Interviewer: What is the target, and where is the binding site?

Designer: It is uL29, a protein of the bacterial large ribosomal subunit. The site is a mostly helical surface, largely in its N-terminal half. Every structure and binding outcome here is computed rather than measured.

Interviewer: The target sequence is: MNIVEIRALSDEDLLNSLEDQKEAVFNLRFQAATSQLEDMNAIRRTRRDIARIKLVVRERELAAQQGNQPSAPREKSKKGGKK

The starting antibody Fv is: VH: QVQLVQSGAEVKKPGASVKVSCKAFGYIFTSYILHWVRQAPGQGLEWVGWIRTRTGRTRYAQKFQGRVTMTRDTSISTAYMELSRLRSDDTAVYYCARANPNLNRALDSWGQGTMVTVSS VL: DIQMTQSPSSVSASVGDRVTIACQASQYIVSFLNWYQQRPGKAPQLLIYKGSNLQSGVPSRFSGSGSGTDFTLTINSLQPEDFATYYCQQSKDSPFTFGGGTKLEIK

The predicted pose of the binder on its target:
Amino acid sequence: MNIVEIRALSDEDLLNSLEDQKEAVFNLRFQAATSQLEDMNAIRRTRRDIARIKLVVRERELAAQQGNQPSAPREKSKKGGKK
Amino acid sequence: QVQLVQSGAEVKKPGASVKVSCKAFGYIFTSYILHWVRQAPGQGLEWVGWIRTRTGRTRYAQKFQGRVTMTRDTSISTAYMELSRLRSDDTAVYYCARANPNLNRALDSWGQGTMVTVSS
Amino acid sequence: DIQMTQSPSSVSASVGDRVTIACQASQYIVSFLNWYQQRPGKAPQLLIYKGSNLQSGVPSRFSGSGSGTDFTLTINSLQPEDFATYYCQQSKDSPFTFGGGTKLEIK
């Protein structure tokens, strides 16, 4: 997943993708440890995806601390009832 | 090698519930999200929701909120979809499918489908 | 929600023909576009992911193109086994919506 794809994700799907990639790297490391991994570059590619996702997560966190709403392409706030 | 095997066809009356199972083979069950997709006779594919098999966290399409429950049993590599308060328009084939995060969440393996018929 | 519109809804073609199927997203989906083939009475099978990448085992006569909102599936030199229904799907945002399908029939 490249940086353009990652930046297009909603906050929810960005965090879900981070979880997916962490689970994938665990599986790939298990396959490598058992000599079942056919694509030796898959772990490196997955780790690069994790780093890119973490970068975008951090950028959105910093924007939210500065009061900069929306940090994702399509998230919006809405007021209904409260308290 | 990767295979998803679903439970058999079900016939239900309106107002009943159905629980469909999906057993995974040939991969680490807890490393992939499973999706449920349905297809009414002669119709297209409709997304129902997903479950993260490691944690049990779910996401449902809005039209199924409050009527669908997705669960799993990691000890037997099996996911479940339960649909309650069945109506005639819930008649469909229900598929489970594995989302591959390396393929931008494309559904790279599908179960054979489970026909659920709801008739008065 | 992201709406996926396929056209045409059906197409008649002969063995050996070239067929194109269009899919449009209501929002920018980058390359989060997948294509599935469903033969009668069978479960769907993944053909193409990320808009243009062939799934393992898929014949090279299948190709995908496009990005953003406009995508195309092309089948070169149709074979008898290619007469099926084809679906696009976006996998960018929940709900992960499908196009309405395109039924490819023998002329």
């Amino acid at each position: 997943m490249n940086i353009v794809e990652i930046r297009a994700l909603s906050d929810e799907d960005l965090l879900n993708s981070l979880e997916d990639q962490k689970e994938a790297v665990f599986n790939l490391r298990f396959q490598a440890a058992t000599s079942q991994l056919e694509d030796m570059n898959a772990i490196r590619r997955t780790r690069r995806d994790i780093a890119r996702i973490k970068l975008v997560v951090r950028e959105r966190e910093l924007a939210a601390q500065q009061g900069n709403q929306p940090s994702a392409p399509r998230e919006k706030s809405k007021k209904g009832g409260k308290k | 090698q990767v295979q998803l095997v679903q439970s058999g066809a079900e016939v239900k009356k309106p107002g009943a519930s159905v629980k469909v199972s999906c057993k995974a083979f040939g991969y680490i069950f807890t490393s992939y999200i499973l999706h449920w997709v349905r297809q009414a006779p002669g119709q297209g594919l409709e997304w129902v929701g997903w479950i993260r098999t490691r944690t049990g966290r779910t996401r449902y399409a809005q039209k199924f909120q409050g009527r669908v429950t997705m669960t799993r049993d990691t000890s037997i590599s099996t996911a479940y979809m339960e649909l309650s308060r069945l109506r005639s328009d819930d008649t469909a084939v229900y598929y489970c499918a594995r989302a591959n995060p390396n393929l931008n969440r494309a559904l790279d393996s599908w179960g054979q489908g489970t026909m659920v018929t709801v008739s008065s | 929600d992201i709406q996926m519109t396929q056209s045409p809804s059906s197409v008649s073609a002969s063995v050996g023909d070239r067929v194109t199927i269009a899919c449009q997203a209501s929002q920018y989906i980058v390359s989060f576009l997948n294509w599935y083939q469903q033969r009668p009475g069978k479960a769907p099978q993944l053909l193409i992911y990320k808009g243009s990448n062939l799934q393992s085992g898929v014949p090279s006569r299948f190709s995908g193109s496009g990005s953003g909102t406009d995508f195309t599936l092309t089948i070169n030199s149709l074979q008898p086994e290619d007469f099926a229904t084809y679906y696009c799907q976006q996998s960018k945002d929940s709900p992960f919506t499908f196009g309405g399908g395109t039924k490819l029939e023998i002329k």

How do we tell their residues apart?

Designer: H: marks the heavy chain, L: the light chain, and target residues have no prefix. Numbering is sequential along each chain, not an antibody scheme. Each trial is compared with the parent, the best design so far.

Interviewer: Could you tell me whether L:S94T makes this a weaker binder?

Designer: Not weaker, just about equivalent in the prediction. In CDR-L3, L:S94 grazes D13, while the branched threonine makes no lasting contact, so little seems to be at stake. The parent stays.

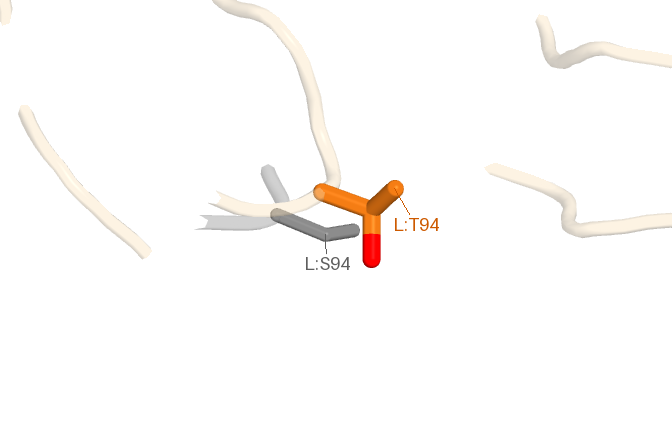
Close-up of L:S94T, with the old side chain gray and the new one orange; target residues, blue in these close-ups, are too distant to be drawn here. The close-ups each come from a single predicted structure, whose polar contacts are dashed; the text counts only contacts that most of the models share.

Interviewer: Is it true that H:Y32Q would leave binding unaffected?

Designer: Yes, predicted binding is essentially unaffected, and the parent stands. The CDR-H1 tyrosine only brushes N27, and glutamine only brushes E23, trading one marginal contact for another.

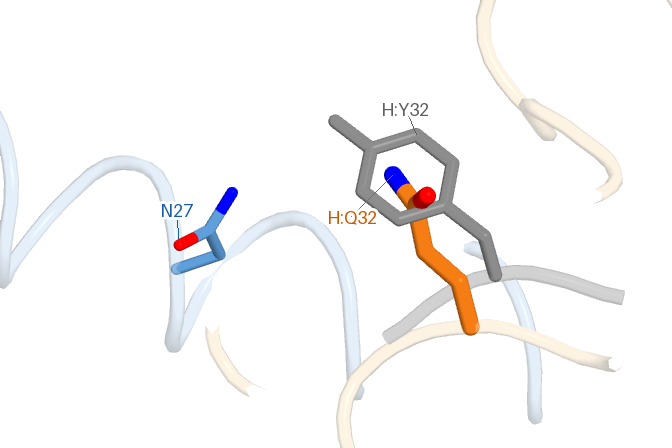
H:Y32Q is shown with target residue N27.

Interviewer: Any binding penalty from H:R52H?

Designer: Yes, a predicted penalty, so arginine stays. From CDR-H2, H:R52 forms salt bridges with E19, D20 and E23 and hydrogen-bonds to the N16 backbone. Histidine manages only a hydrogen bond to D20. Shorter and mostly uncharged, it probably cannot span this acidic cluster.

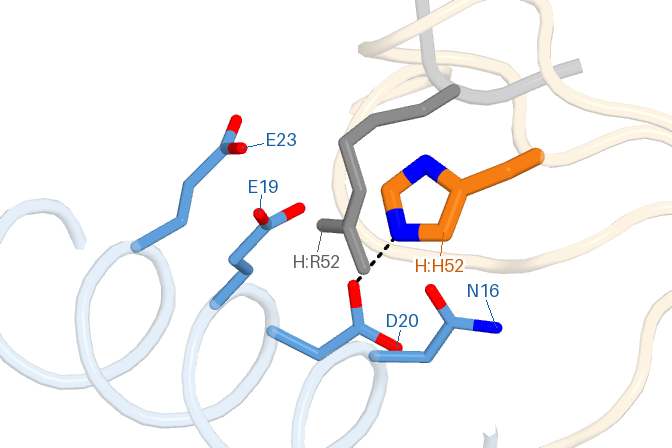
H:R52H is shown with target residues N16, E19, D20 and E23.

Interviewer: Would you expect H:S31L to destabilise the complex?

Designer: Yes, the modelled complex is destabilised, and the replacement is dropped. The CDR-H1 serine lightly touches E23 and N27, whereas leucine rests against F26 and N27. Other contacts form, but H:I28 loses N27 and H:N104 loses its hydrogen bond to E5. The added bulk may cost more in rearrangement than it repays.

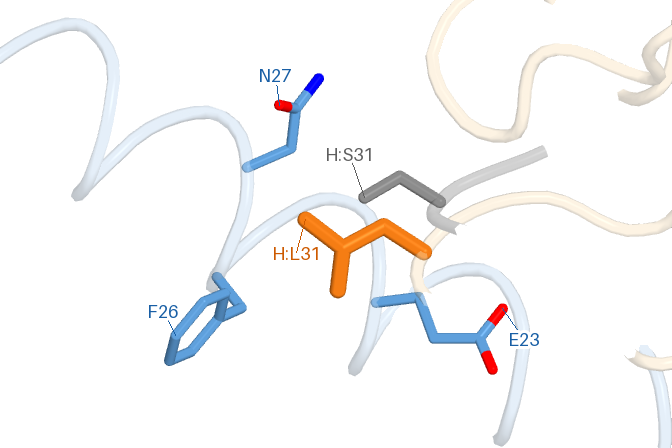
H:S31L is shown with target residues E23, F26 and N27.

Interviewer: Claim: H:T30S/L:F96W and the parent bind about equally. True or false?

Designer: True, as computed, so neither is kept. Either residue at H:30 just skims E23, and tryptophan gives up the faint contact of L:F96 with D13. Gains and losses elsewhere may cancel: H:R105, for example, trades its D13 salt bridge for a hydrogen bond to S17.

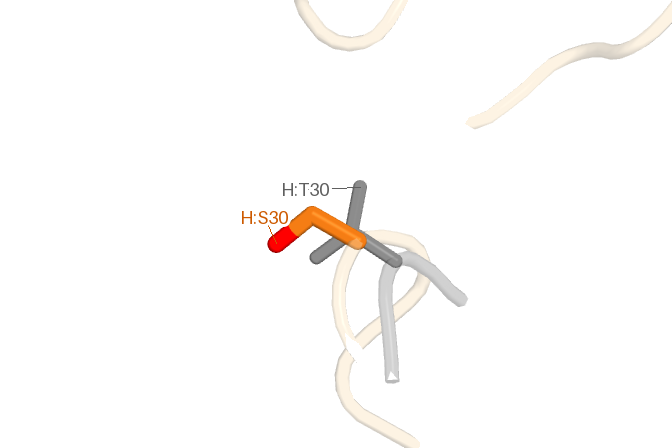
H:T30S is shown, with no target residue near enough to draw.

Interviewer: I was wondering whether H:R54K weakens binding.

Designer: Yes, it gives a weaker predicted binder, so the parent stays. H:R54 in CDR-H2 lies against E23 and forms a salt bridge with it, while lysine finds no stable contact. Charge alone seems insufficient; arginine's reach and broad guanidinium group probably matter.

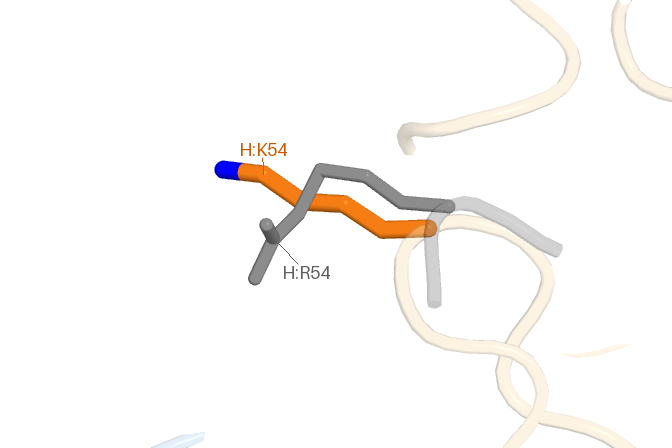
H:R54K is shown with the old binder laid onto the new pose and no target residue near enough to draw.

Interviewer: Is it true that H:T53P would leave binding unchanged?

Designer: No, binding is predicted to rise, and this becomes the parent. Neither residue makes a sustained target contact, so contacts don't explain the gain. Proline restricts the backbone and might steady CDR-H2 between H:R52 and H:R54.

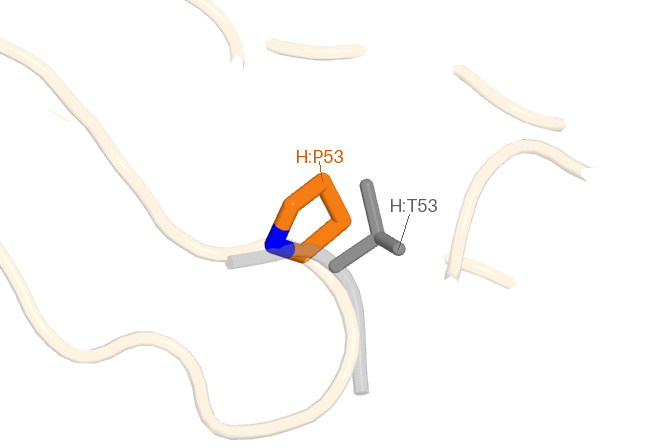
H:T53P is shown, with no target residue within drawing distance.

Interviewer: Any penalty from H:R105Y?

Designer: Yes, a large predicted one, so arginine remains. H:R105 in CDR-H3 packs against D13 and pairs with its charge. Tyrosine instead meets S17 and D20, hydrogen-bonding to the latter. The pose shifts, and H:R52 loses its salt bridge to E23, suggesting that H:R105 helps position the whole antibody.

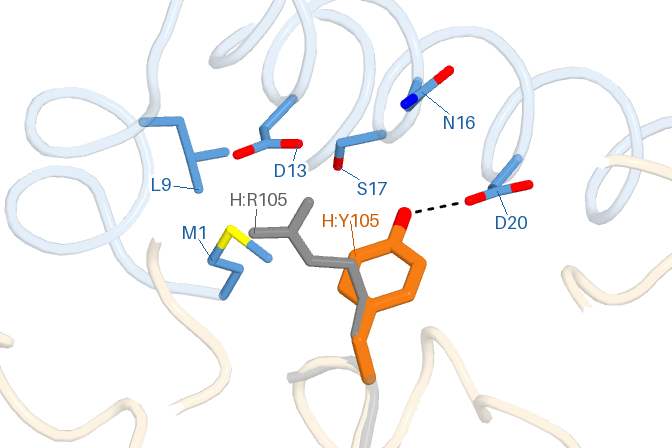
H:R105Y is shown with target residues including D13, S17 and D20.

Interviewer: Would you expect H:N104D/L:S31D to destabilise the complex?

Designer: Yes, the predicted destabilisation is severe, and neither is kept. In the parent, H:N104 in CDR-H3 and L:S31 in CDR-L1 both hydrogen-bond to E5. The variant cannot be placed reliably, so its contacts are unknown. Repulsion between the new carboxylates and E5 is plausible, but neither replacement can be singled out.

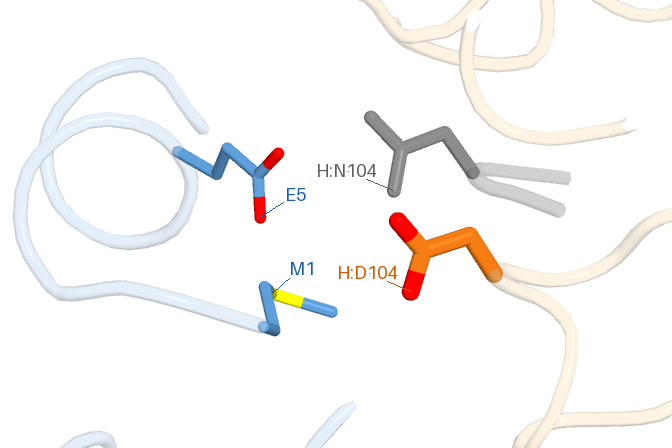
H:N104D is shown with target residues M1 and E5.

Interviewer: Claim: L:V30L binds about as well as the parent. True or false?

Designer: False; it is predicted to bind worse, so valine stays. In CDR-L1, valine brushes V4, E5 and A8, and leucine packs against them more fully. However, hydrogen bonds from H:N104 to E5 and from H:S31 to N27 disappear, despite other CDR-H1 gains. The larger side chain may disturb the fit around E5.

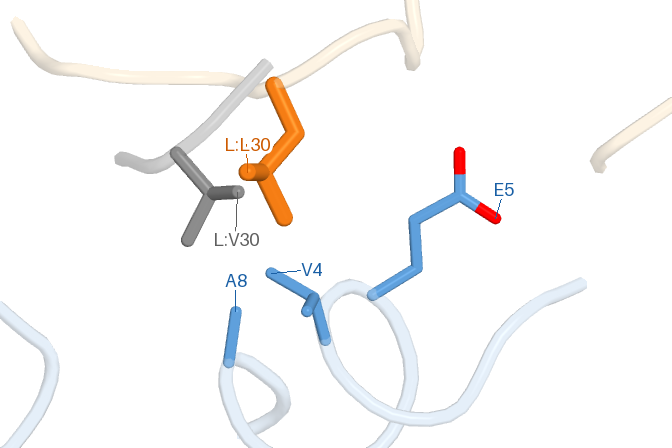
L:V30L is shown with target residues V4, E5 and A8.

Interviewer: Might you tell me whether H:I33L/L:S94T makes a weaker binder?

Designer: Not weaker; stronger, in fact, by prediction, and both enter the parent. Either residue at H:33 in CDR-H1 only grazes D20. Where L:S94 skims E12 and D13, L:T94 hydrogen-bonds to D13 through backbone and side chain. Those bonds may help, but L:S94T alone is neutral on the starting design, so the credit stays with the pair.

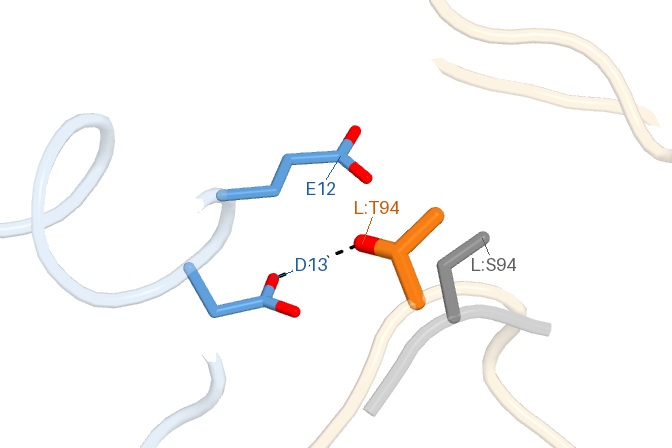
L:S94T is shown with target residues E12 and D13.

Interviewer: Is it true that H:I28L would leave binding unaffected?

Designer: Yes, computed binding is about the same, and isoleucine stays. H:I28 in CDR-H1 rests on N27. Leucine adds packing with F26 and a backbone hydrogen bond to N27, while H:R59 loses packing with E12. The extra contacts bring no evident benefit.

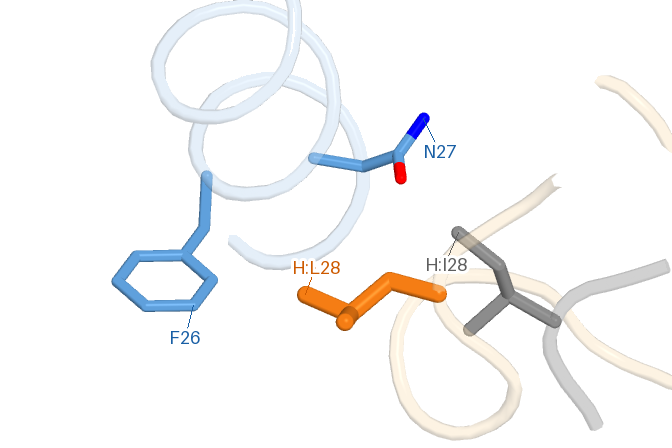
H:I28L is shown with target residues F26 and N27.

Interviewer: Any binding penalty from H:N102L?

Designer: None; it's a predicted bonus, and this becomes the parent. The CDR-H3 asparagine has no consistent partner, whereas leucine packs against the target's L28. Covering that hydrophobic side chain probably helps. H:I28 also gains contact with F30, and H:S31 with E23 and N27.

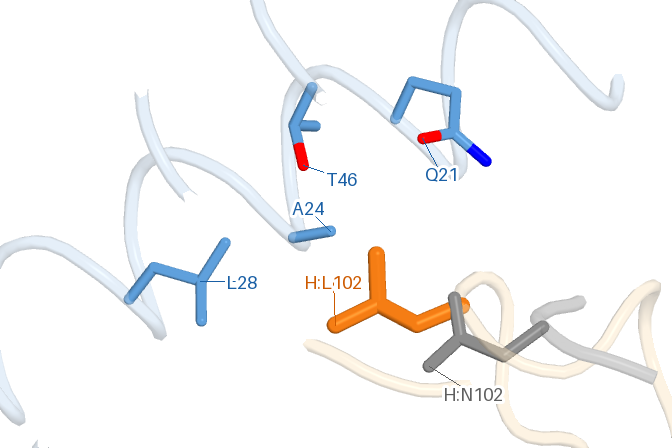
H:N102L is shown with target residues Q21, A24, L28 and T46.

Interviewer: Would you expect H:I28H to destabilise the complex?

Designer: No, modelled stability stays about the same, and the parent stands. Isoleucine now lies against F26, N27 and F30, while histidine keeps only F26. Together with the leucine result, this suggests a tolerant position.

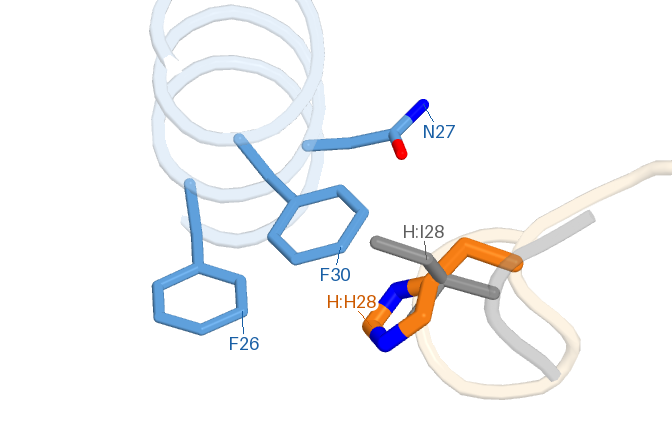
H:I28H is shown with target residues F26, N27 and F30.

Interviewer: Claim: H:L102W/L:F32Y and the parent bind about equally. True or false?

Designer: False; the variant is expected to bind worse and is set aside. Tryptophan reaches A24 as well as L28. In CDR-L1, tyrosine keeps phenylalanine's packing with E5 and L9 and hydrogen-bonds to the E5 backbone, but loses M1. H:P101 also loses its backbone hydrogen bond to Q21. The extra bulk, the added hydroxyl or both could be responsible.

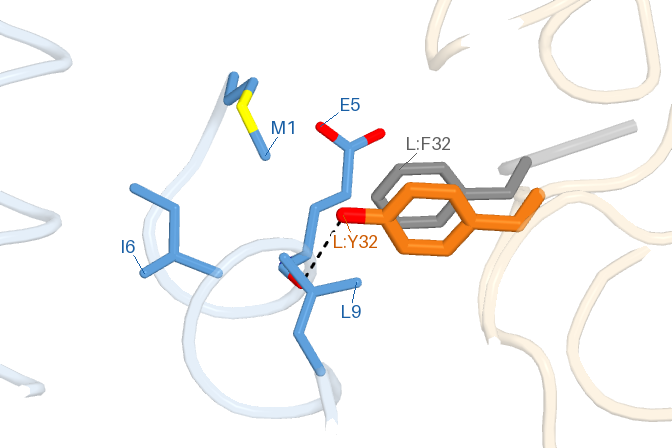
L:F32Y is shown with target residues M1, E5, I6 and L9.

Interviewer: I was wondering whether L:F32W/L:D93P weakens binding.

Designer: Yes, predicted binding is far weaker, so neither is kept. Tryptophan retains the contacts with M1, E5 and L9. Proline removes a negative charge near D13 and packs against L9 and D13, and L:K50 gains a salt bridge to E5. Yet H:N104 loses its hydrogen bond to E5, while D13 loses packing from H:R105 and the backbone bond from L:T94. A bigger ring or a reshaped CDR-L3 might disrupt these neighbours; the trial cannot separate them.

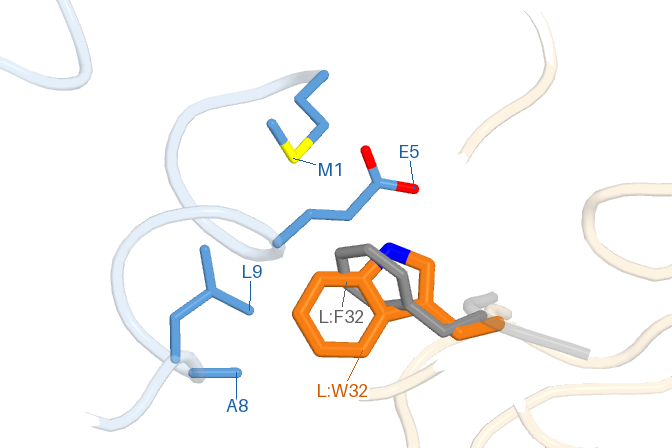
L:F32W is shown with target residues M1, E5, A8 and L9.

Interviewer: Which design ranks best overall?

Designer: The one carrying H:I33L/H:T53P/H:N102L/L:S94T. It is predicted to bind far better than the start, with a confidently modelled interface.

Its sequence is: VH: QVQLVQSGAEVKKPGASVKVSCKAFGYIFTSYLLHWVRQAPGQGLEWVGWIRPRTGRTRYAQKFQGRVTMTRDTSISTAYMELSRLRSDDTAVYYCARANPLLNRALDSWGQGTMVTVSS VL: DIQMTQSPSSVSASVGDRVTIACQASQYIVSFLNWYQQRPGKAPQLLIYKGSNLQSGVPSRFSGSGSGTDFTLTINSLQPEDFATYYCQQSKDTPFTFGGGTKLEIK

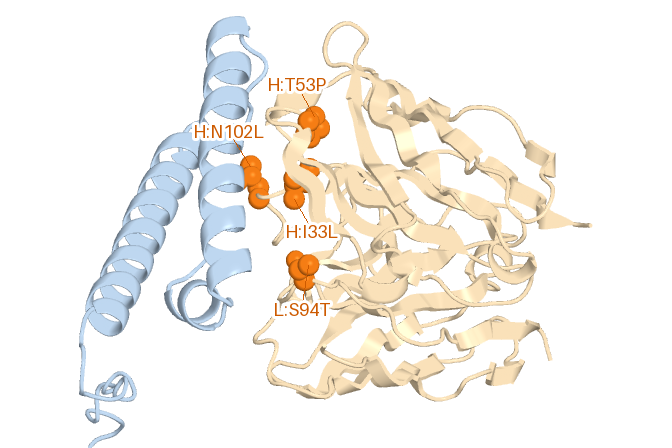
The whole final complex is shown with the target pale blue, the binder pale orange and side chains that differ from the start as orange spheres.

Interviewer: So what does this target want from a binder?

Designer: The predictions favor arginines along its acidic face: H:R52 and H:R54 at the cluster of E19, D20 and E23, and H:R105 at D13. They favor neutral hydrogen-bond partners for E5, as H:N104 and L:S31 provide, and leucine at H:102 against the target's L28. Proline at H:53 and the pairing of H:L33 with L:T94 also rank well, while H:28 tolerates some variety.

They disfavor replacing those arginines, even with lysine at H:54, placing a pair of acids beside E5, or enlarging H:S31 or L:V30 to leucine. Phenylalanine is the safer choice at L:32, against M1, E5 and L9, although its larger alternatives appear only alongside other replacements. Above all, the predictions favor added packing that leaves the existing salt bridges and hydrogen bonds in place.